The target was a gamma-butyrobetaine hydroxylase-like N-terminal domain-containing protein from Pseudomonadota.

Target sequence: MPYPTDITLKKASRRLLISFDDGQTFDYSCEFLRVYSQSAEVTGHAPGQEKLQLDKQDVGIEAISPVGNYAIRLHFDDGHDSGLYTWERLYELGQNYQACWVDYLRRVMRAGHSHPDLTRLKKEAGK

Starting minibinder: EEDFTLRGIAANGGAPIPLTDDSIEFLANFFAEGGDAELERLRRRMTPDERRRFERRLRRVRRRRARQ

Predicted complex (target, then binder):
């Protein structure tokens, strides 16, 4: 089980950097963490009930609270603070970051919404 | 605006971070309606005291929600 050695919040760029004891460092946008929050507001109460999170491009993290030695709680500046981020979850999200981001953008597109990164995704799909 | 850094969270060589009553309340509400696989992984990592405190709070939260 990888454990974090350092957690750095870059407020101006709205990024969270986490280094793990296996030597990996992951870089997450605050938007990514916000739209992948594991809370009922985002995931719903059952598989397939996920609530698509929109218009989070400017959301930042204003505070980070430890949850024992097991997780962090992220306090977003839009008031969302109900998600739990265990070390295992953060590691999984870090390893799968690009795939998760592409999946989010596809869900945004299917719902009929725009996103700045969606133009790039559409170009890649049209190759 | 200044960057914010948390060091010493890692279990290796860092001092233990106590599982506060606020954190137990948060976890109990988070797991009140599901998350069984993640919950079981968390239970295994808790100390016996943390687990007893958490389990008691989880049962209380679940009972409260069942009455509504």
């Amino acid at each position: 089980m990888p454990y974090p050695t350092d957690i750095t919040l870059k407020k101006a760029s709205r990024r969270l950097l986490i280094s793990f004891d296996d030597g990996q460092t992951f870089d997450y946008s605050c938007e990514f963490l916000r739209v992948y929050s594991q809370s009922a507001e985002v995931t719903g109460h059952a598989p397939g009930q996920e609530k698509l999170q929109l218009d989070k491009q400017d959301v930042g993290i204003e505070a980070i609270s430890p949850v024992g030695n097991y997780a962090i709680r992220l306090h977003f500046d839009d008031g969302h603070d109900s998600g739990l981020y265990t070390w295992e979850r953060l590691y999984e999200l870090g390893q799968n970051y690009q795939a998760c981001w592409v999946d989010y953008l596809r869900r945004v597109m299917r719902a009929g919404h725009s996103h700045p990164d969606l133009t790039r995704l559409k170009k890649e799909a049209g190759k | 605006e200044e960057d914010f850094t948390l060091r010493g969270i890692a279990a290796n060589g860092g001092a233990p971070i106590p599982l506060t009553d606020d954190s137990i309340e948060f976890l109990a509400n988070f797991f009140a309606e599901g998350g069984d696989a993640e919950l079981e992984r968390l239970r295994r990592r808790m100390t016996p005291d943390e687990r007893r405190r958490f389990e008691r709070r989880l049962r209380r939260v679940r009972r409260r929600r069942a009455r509504q």

All structures and outcomes here came from computational prediction and have not been tested experimentally.

The first mutant was p.Leu6Tyr + p.Ala11Leu + p.Leu42Phe. These binder residues had touched the target's Ile7, Tyr3 and Tyr70, respectively. The predicted binding verdict was a decline from the starting design. Tyr6 kept the backbone pairing with Ile7 but lost the packing, and binder Glu38 let go of target Thr86. The larger side chains may have fitted poorly, though none could be blamed individually.

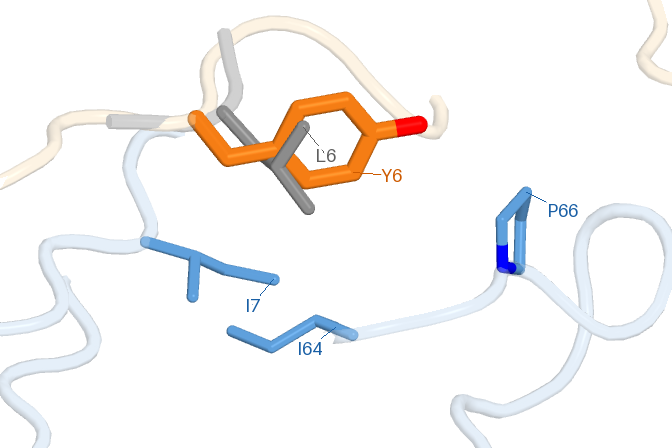
p.Leu6Tyr near target Ile7, Ile64 and Pro66, with the old side chain gray, the new one orange and target residues blue. The close-ups each come from a single predicted structure, whose polar contacts are dashed; the discussion ignores those that don't recur across predictions.

Next, p.Ile9Pro changed a binder loop residue resting on target Trp87. Compared with the incumbent, still the starting design, it was predicted to enhance affinity, and it was carried forward. Pro9 kept Trp87 and added the target's Tyr3 and Pro4. Proline restricts the backbone, which may have settled the loop against them.

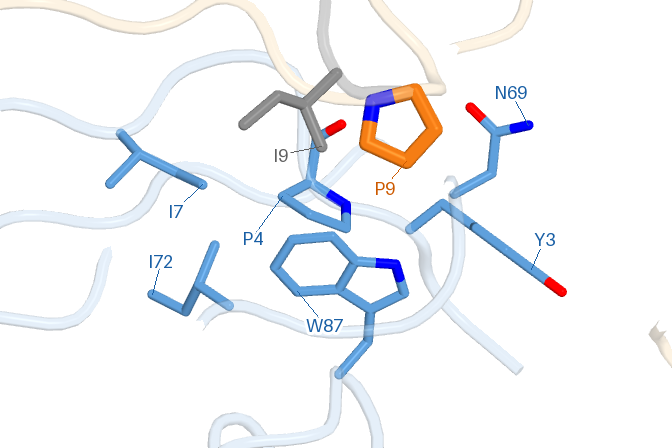
p.Ile9Pro near target Tyr3, Pro4 and Trp87.

In the binder's first helix, p.Leu27Phe replaced a leucine nestled against target Val67 and Leu84. Its predicted affinity class was severely compromised. The complex could not be modelled reliably, perhaps because a rigid ring did not fit the leucine's space.

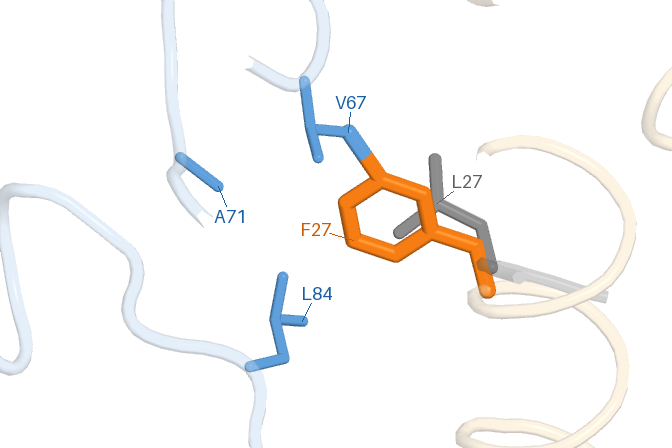
p.Leu27Phe near target Val67, Ala71 and Leu84.

The substitution p.Asp3Ala removed an aspartate that formed a salt bridge with target Lys10. Under this change, predicted affinity held about steady, and the incumbent stayed. Ala3 only grazed the target, but binder Glu1 picked up Lys10 and Ser13, possibly compensating.

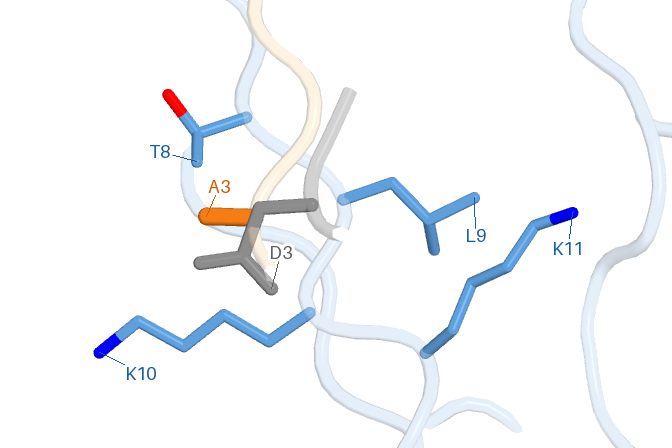
p.Asp3Ala near target Thr8, Leu9 and Lys10.

With p.Glu50Phe, the third helix gave up a glutamate that both hydrogen-bonded to and lay against target Tyr70. The verdict on modelled binding was much worse. No dependable arrangement emerged; phenylalanine's inability to supply that hydrogen bond was one plausible cause.

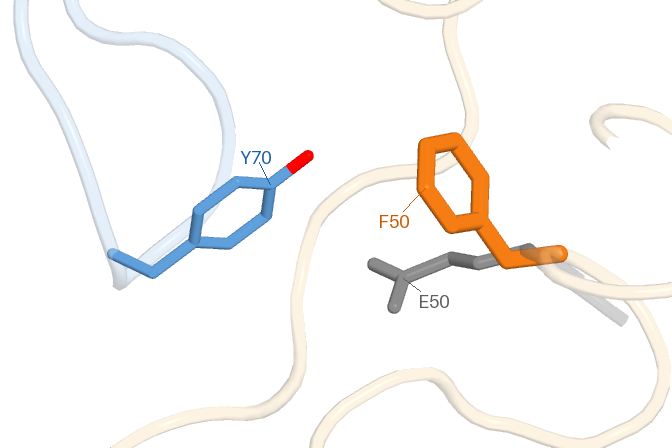
p.Glu50Phe near target Tyr70.

At the binder's tip, p.Glu1Gln altered a residue that merely brushed target Lys11 and Ala12. It was predicted to roughly preserve the incumbent's affinity and was not kept. Gln1 was just as peripheral, so the charge probably mattered little.

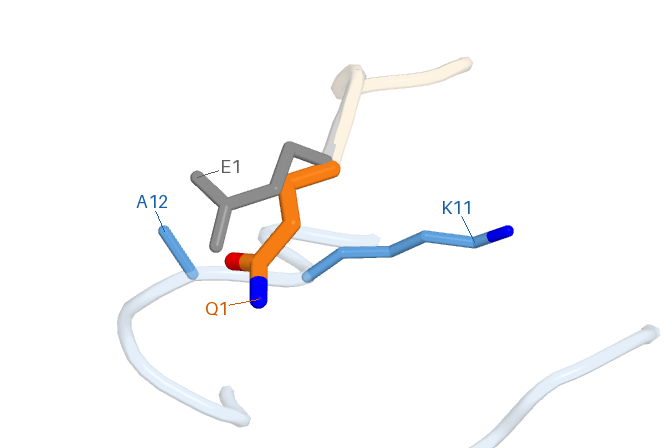
p.Glu1Gln near target Lys11 and Ala12.

Then came p.Asp36Asn + p.Glu38Asp + p.Arg45Ala. Binder Asp36 had no lasting partner, Glu38 hydrogen-bonded to target Thr86, and Arg45 lay against target Tyr70 with a backbone hydrogen bond. The predicted affinity class was improved, and this mutant became the incumbent. Asn36 paired its backbone with target Gln38 and touched Thr43, while binder Glu33 gained a backbone hydrogen bond to target His45. Asp38 disengaged, and Ala45 retained Tyr70. The newly anchored loop plausibly explained the gain, although the substitutions had arrived together.

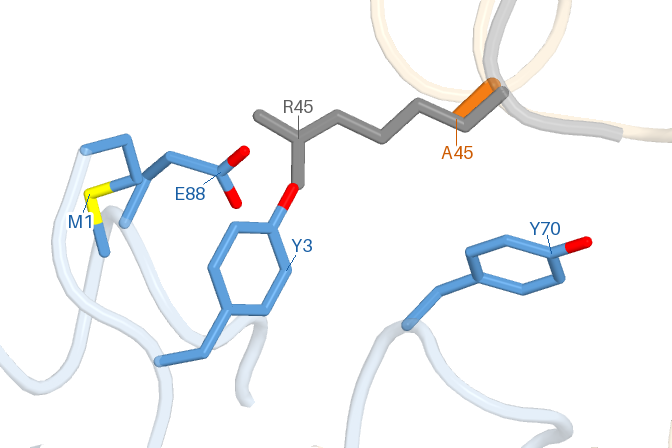
p.Arg45Ala near target Met1, Tyr3, Tyr70 and Glu88.

In p.Phe4Ile + p.Pro16Gly + p.Phe30Leu, binder Phe4 had paired with target Leu9 and touched Ile64, Pro16 had skimmed Asn69, and Phe30 had covered Gln38, Gly83 and Leu84. Under these substitutions, computed affinity went down. Ile4 kept the pairing but packed against Leu9 and Lys11, and Leu30 hardly reached the target. Lost aromatic coverage or a more flexible loop could have been responsible.

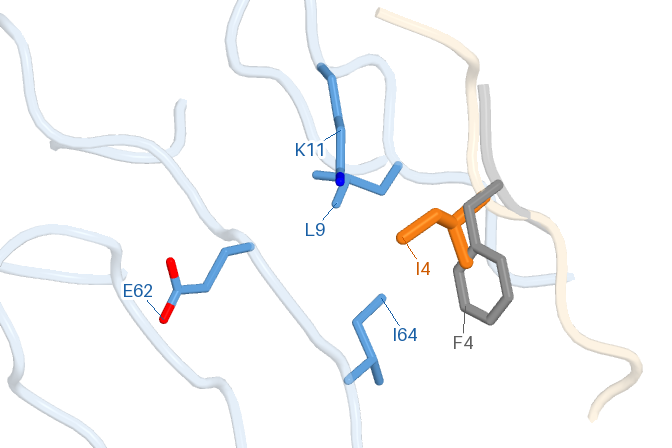
p.Phe4Ile near target Leu9, Lys11 and Ile64.

The mutant p.Phe4Ile + p.Pro16Gly + p.Ala37Glu repeated two of those changes and replaced an alanine lightly touching target Gln38 and Leu84. Its predicted binding verdict was worse. Glu37 found no stable partner. As before, binder Thr5 lost its hydrogen bond to target Thr8 and binder Leu6 slipped off Ile7 and Pro66, suggesting that the shared substitutions disturbed the strand.

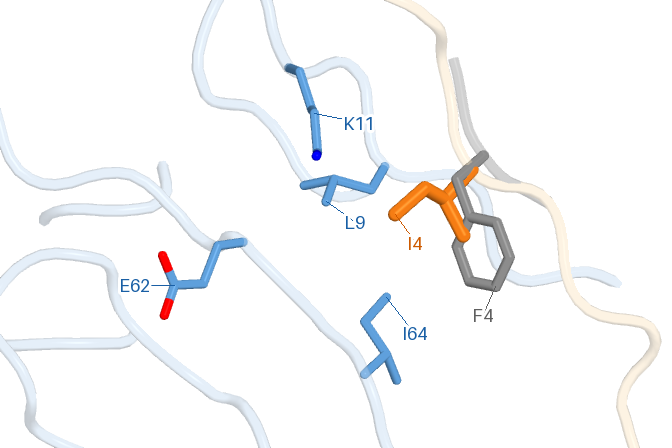
p.Phe4Ile near target Leu9, Glu62 and Ile64.

Next was p.Pro9Ile + p.Ile17Phe + p.Leu42Ile. Pro9 had sat against target Tyr3, Pro4 and Trp87, Ile17 against Gly68, and Leu42 against Tyr70. This mutant was predicted to reduce affinity sharply relative to the incumbent. Ile9 lost Tyr3, Phe17 shifted to Pro66, and Ile42 kept Tyr70. Undoing the helpful proline probably contributed, but the other shares were unresolved.

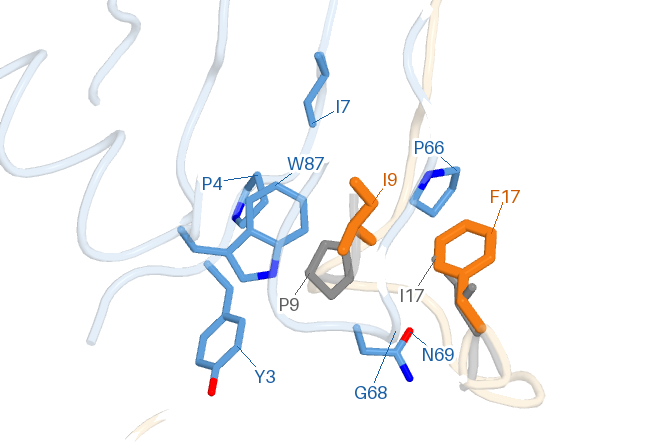
p.Pro9Ile and p.Ile17Phe near target Tyr3, Pro66, Gly68 and Trp87.

The combination p.Phe30Glu + p.Gly34Trp + p.Asn36Ser changed the ring covering target Gly83 and Leu84, a glycine loosely near His45, and the asparagine bonded to Gln38. Its modelled affinity class was badly compromised. Trp34 reached target His45, Ala46 and Pro47, but Glu30 and Ser36 made only glancing contact. The new packing apparently could not replace two anchors.

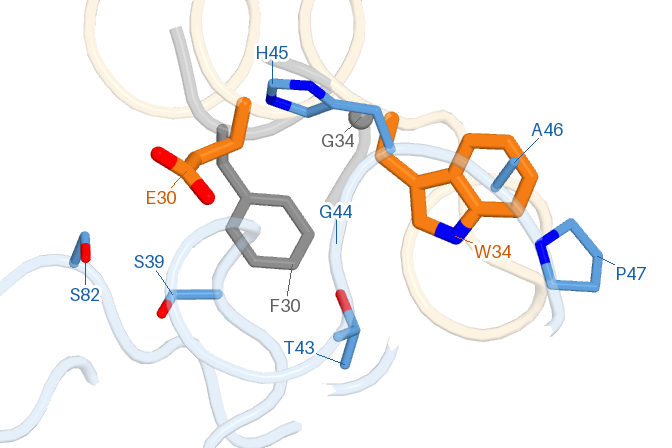
p.Phe30Glu and p.Gly34Trp near target Ser39, His45, Pro47 and Ser82.

In p.Ser23Phe + p.Phe26Asp + p.Ala37Ile, Ser23 had hydrogen-bonded to the backbone of target Pro66, Phe26 had spanned Val67, Arg73, Ser82 and Leu84, and Ala37 had been marginal. Under this trio, expected affinity fell steeply. The binder could not be placed with confidence. Crowding at position 23 and a charge on a largely nonpolar patch were both plausible causes.

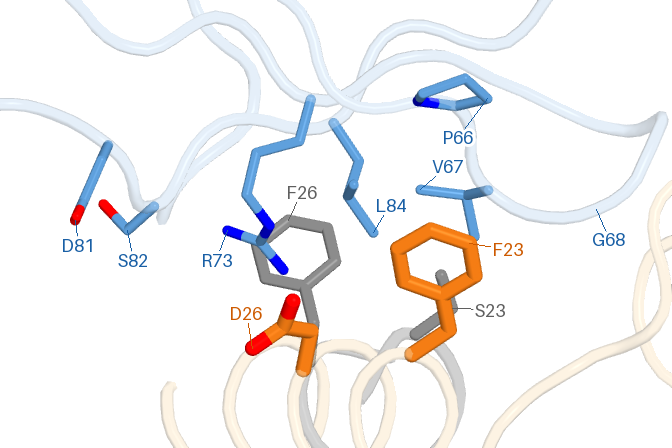
p.Phe26Asp and p.Ser23Phe near target Pro66, Val67, Arg73 and Leu84.

The substitution p.Phe4Tyr added a hydroxyl to the strand residue contacting target Leu9 and Ile64. The predicted binding verdict was essentially steady, leaving the incumbent in place. Tyr4 kept the backbone pairing and packed against both residues, so either ring seemed to fit.

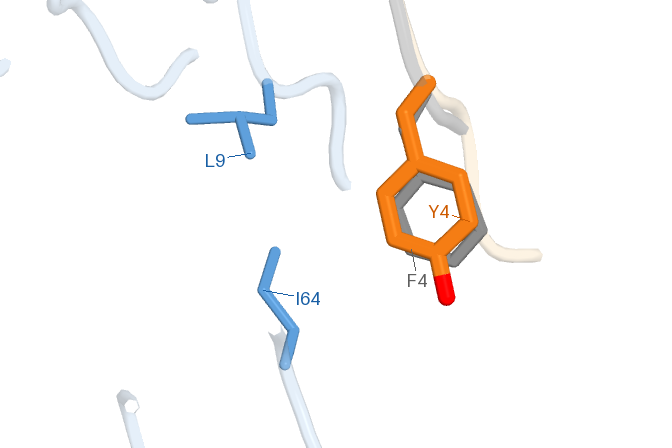
p.Phe4Tyr near target Leu9 and Ile64.

The mutant p.Phe4Ile + p.Thr5Arg + p.Pro9Phe changed that same residue, the threonine bonded to target Thr8, and the proline on Trp87. It was predicted to leave affinity near the incumbent's and was not adopted. Arg5 formed a salt bridge with target Asp6, and Phe9 spread across Pro4 through Ile7 and Trp87. These gains may have offset the backbone bonds lost by binder Gly8 and Ala10.

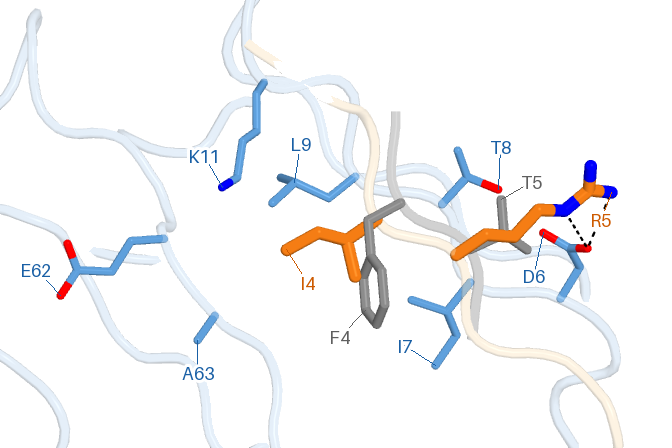
p.Phe4Ile and p.Thr5Arg near target Asp6, Thr8 and Leu9.

With p.Ala45Arg, the original arginine replaced an alanine that touched target Tyr70 and bonded to it through the backbone. The computed affinity class was about unaltered, and alanine stayed. Arg45 traded that bond for a salt bridge with target Glu88. This suggested that the earlier gain came mainly from position 36, position 38 or both.

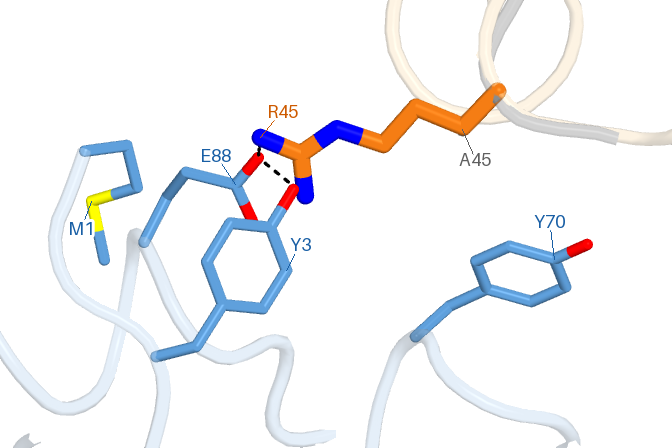
p.Ala45Arg near target Tyr70 and Glu88.

Then came p.Ile17Tyr + p.Phe26Tyr + p.Phe30Thr, altering the isoleucine on target Gly68 and both rings on Leu84. Under these substitutions, predicted affinity dropped substantially. Tyr17 added Pro66, and Tyr26 hydrogen-bonded to the target's backbone at Ser82 through Leu84. However, Thr30 had no persistent contact, and binder Asn36 lost its bonds to target Gln38. Every mutant lacking Phe30 had fared worse, implicating that ring without isolating it.

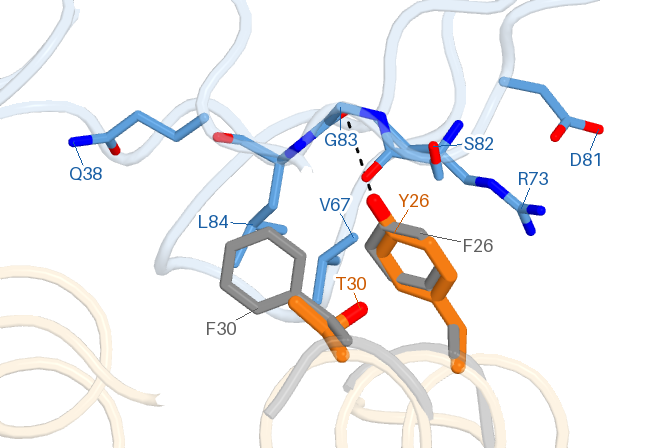
p.Phe26Tyr and p.Phe30Thr near target Gln38, Ser82, Gly83 and Leu84.

The mutant p.Ser23Thr + p.Gly35Val + p.Asn36Gln replaced the serine bonded to target Pro66, a glycine skirting Gln38 and Ala40, and the asparagine paired with Gln38. The verdict on predicted binding was far worse. Val35 touched target Ser39, but Thr23 lost the hydrogen bond and Gln36 came away. Valine permits fewer backbone shapes than glycine and may have distorted the loop.

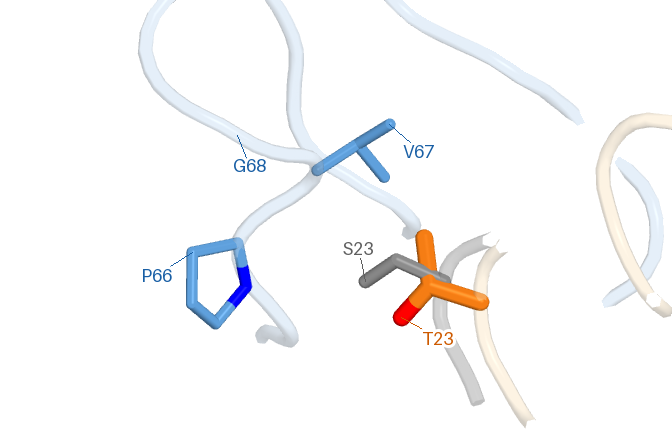
p.Ser23Thr near target Pro66, Val67 and Gly68.

On its own, p.Ser23Lys lengthened the residue touching target Pro66 and Val67. Compared with the incumbent, it was predicted to reduce affinity. Lys23 kept both contacts, including the hydrogen bond, but binder Phe26 lost Val67. A larger residue here may have nudged the helix away.

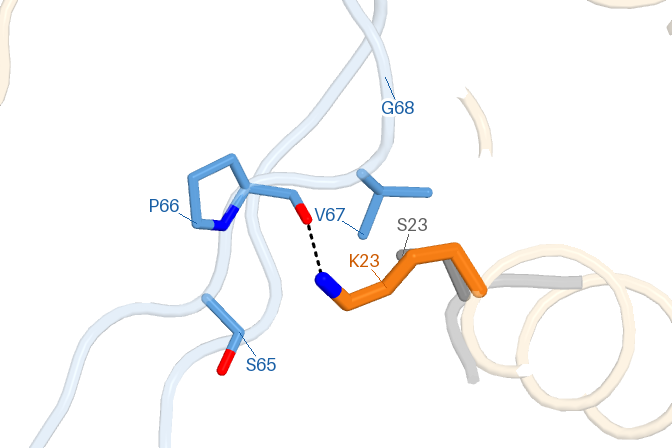
p.Ser23Lys near target Ser65, Pro66 and Val67.

The best design carried p.Ile9Pro + p.Asp36Asn + p.Glu38Asp + p.Arg45Ala and was predicted to bind far better than the start, with a confidently modelled interface.

Its sequence: EEDFTLRGPAANGGAPIPLTDDSIEFLANFFAEGGNADLERLRRAMTPDERRRFERRLRRVRRRRARQ

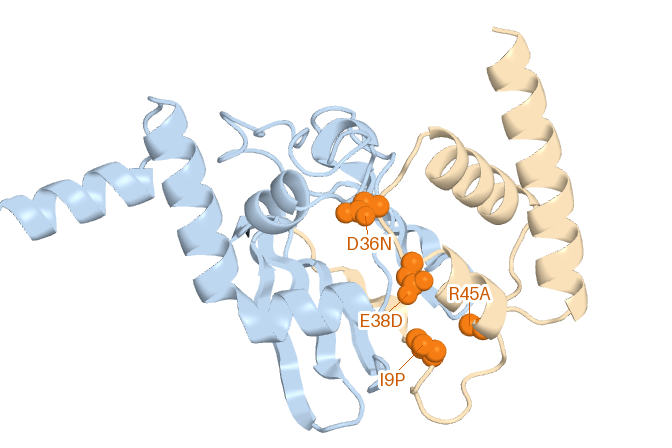
The whole complex, with the target pale blue, the binder pale orange and side chains differing from the start as orange spheres.

The predictions favored a binder strand, with hydrophobic residues at positions 4 and 6, paired with the target's Ile7 and Leu9, followed by proline at 9 against target Tyr3, Pro4 and Trp87. On the target surface around Val67 and Leu84, they favored a small serine at binder position 23, leucine at 27 and aromatic rings at 26 and 30. Binder Asn36 anchored a loop to target Gln38, while Leu42, Met46 and the hydrogen-bonding Glu50 surrounded target Tyr70.

Binder positions 1, 3 and 45 tolerated the changes tried. The predictions argued most clearly against added bulk at 23 or 27 and against swapping Glu50 for a nonpolar ring. Replacing Phe30 or Asn36 also looked costly, though only in combinations, and extra contacts elsewhere did not make up for it.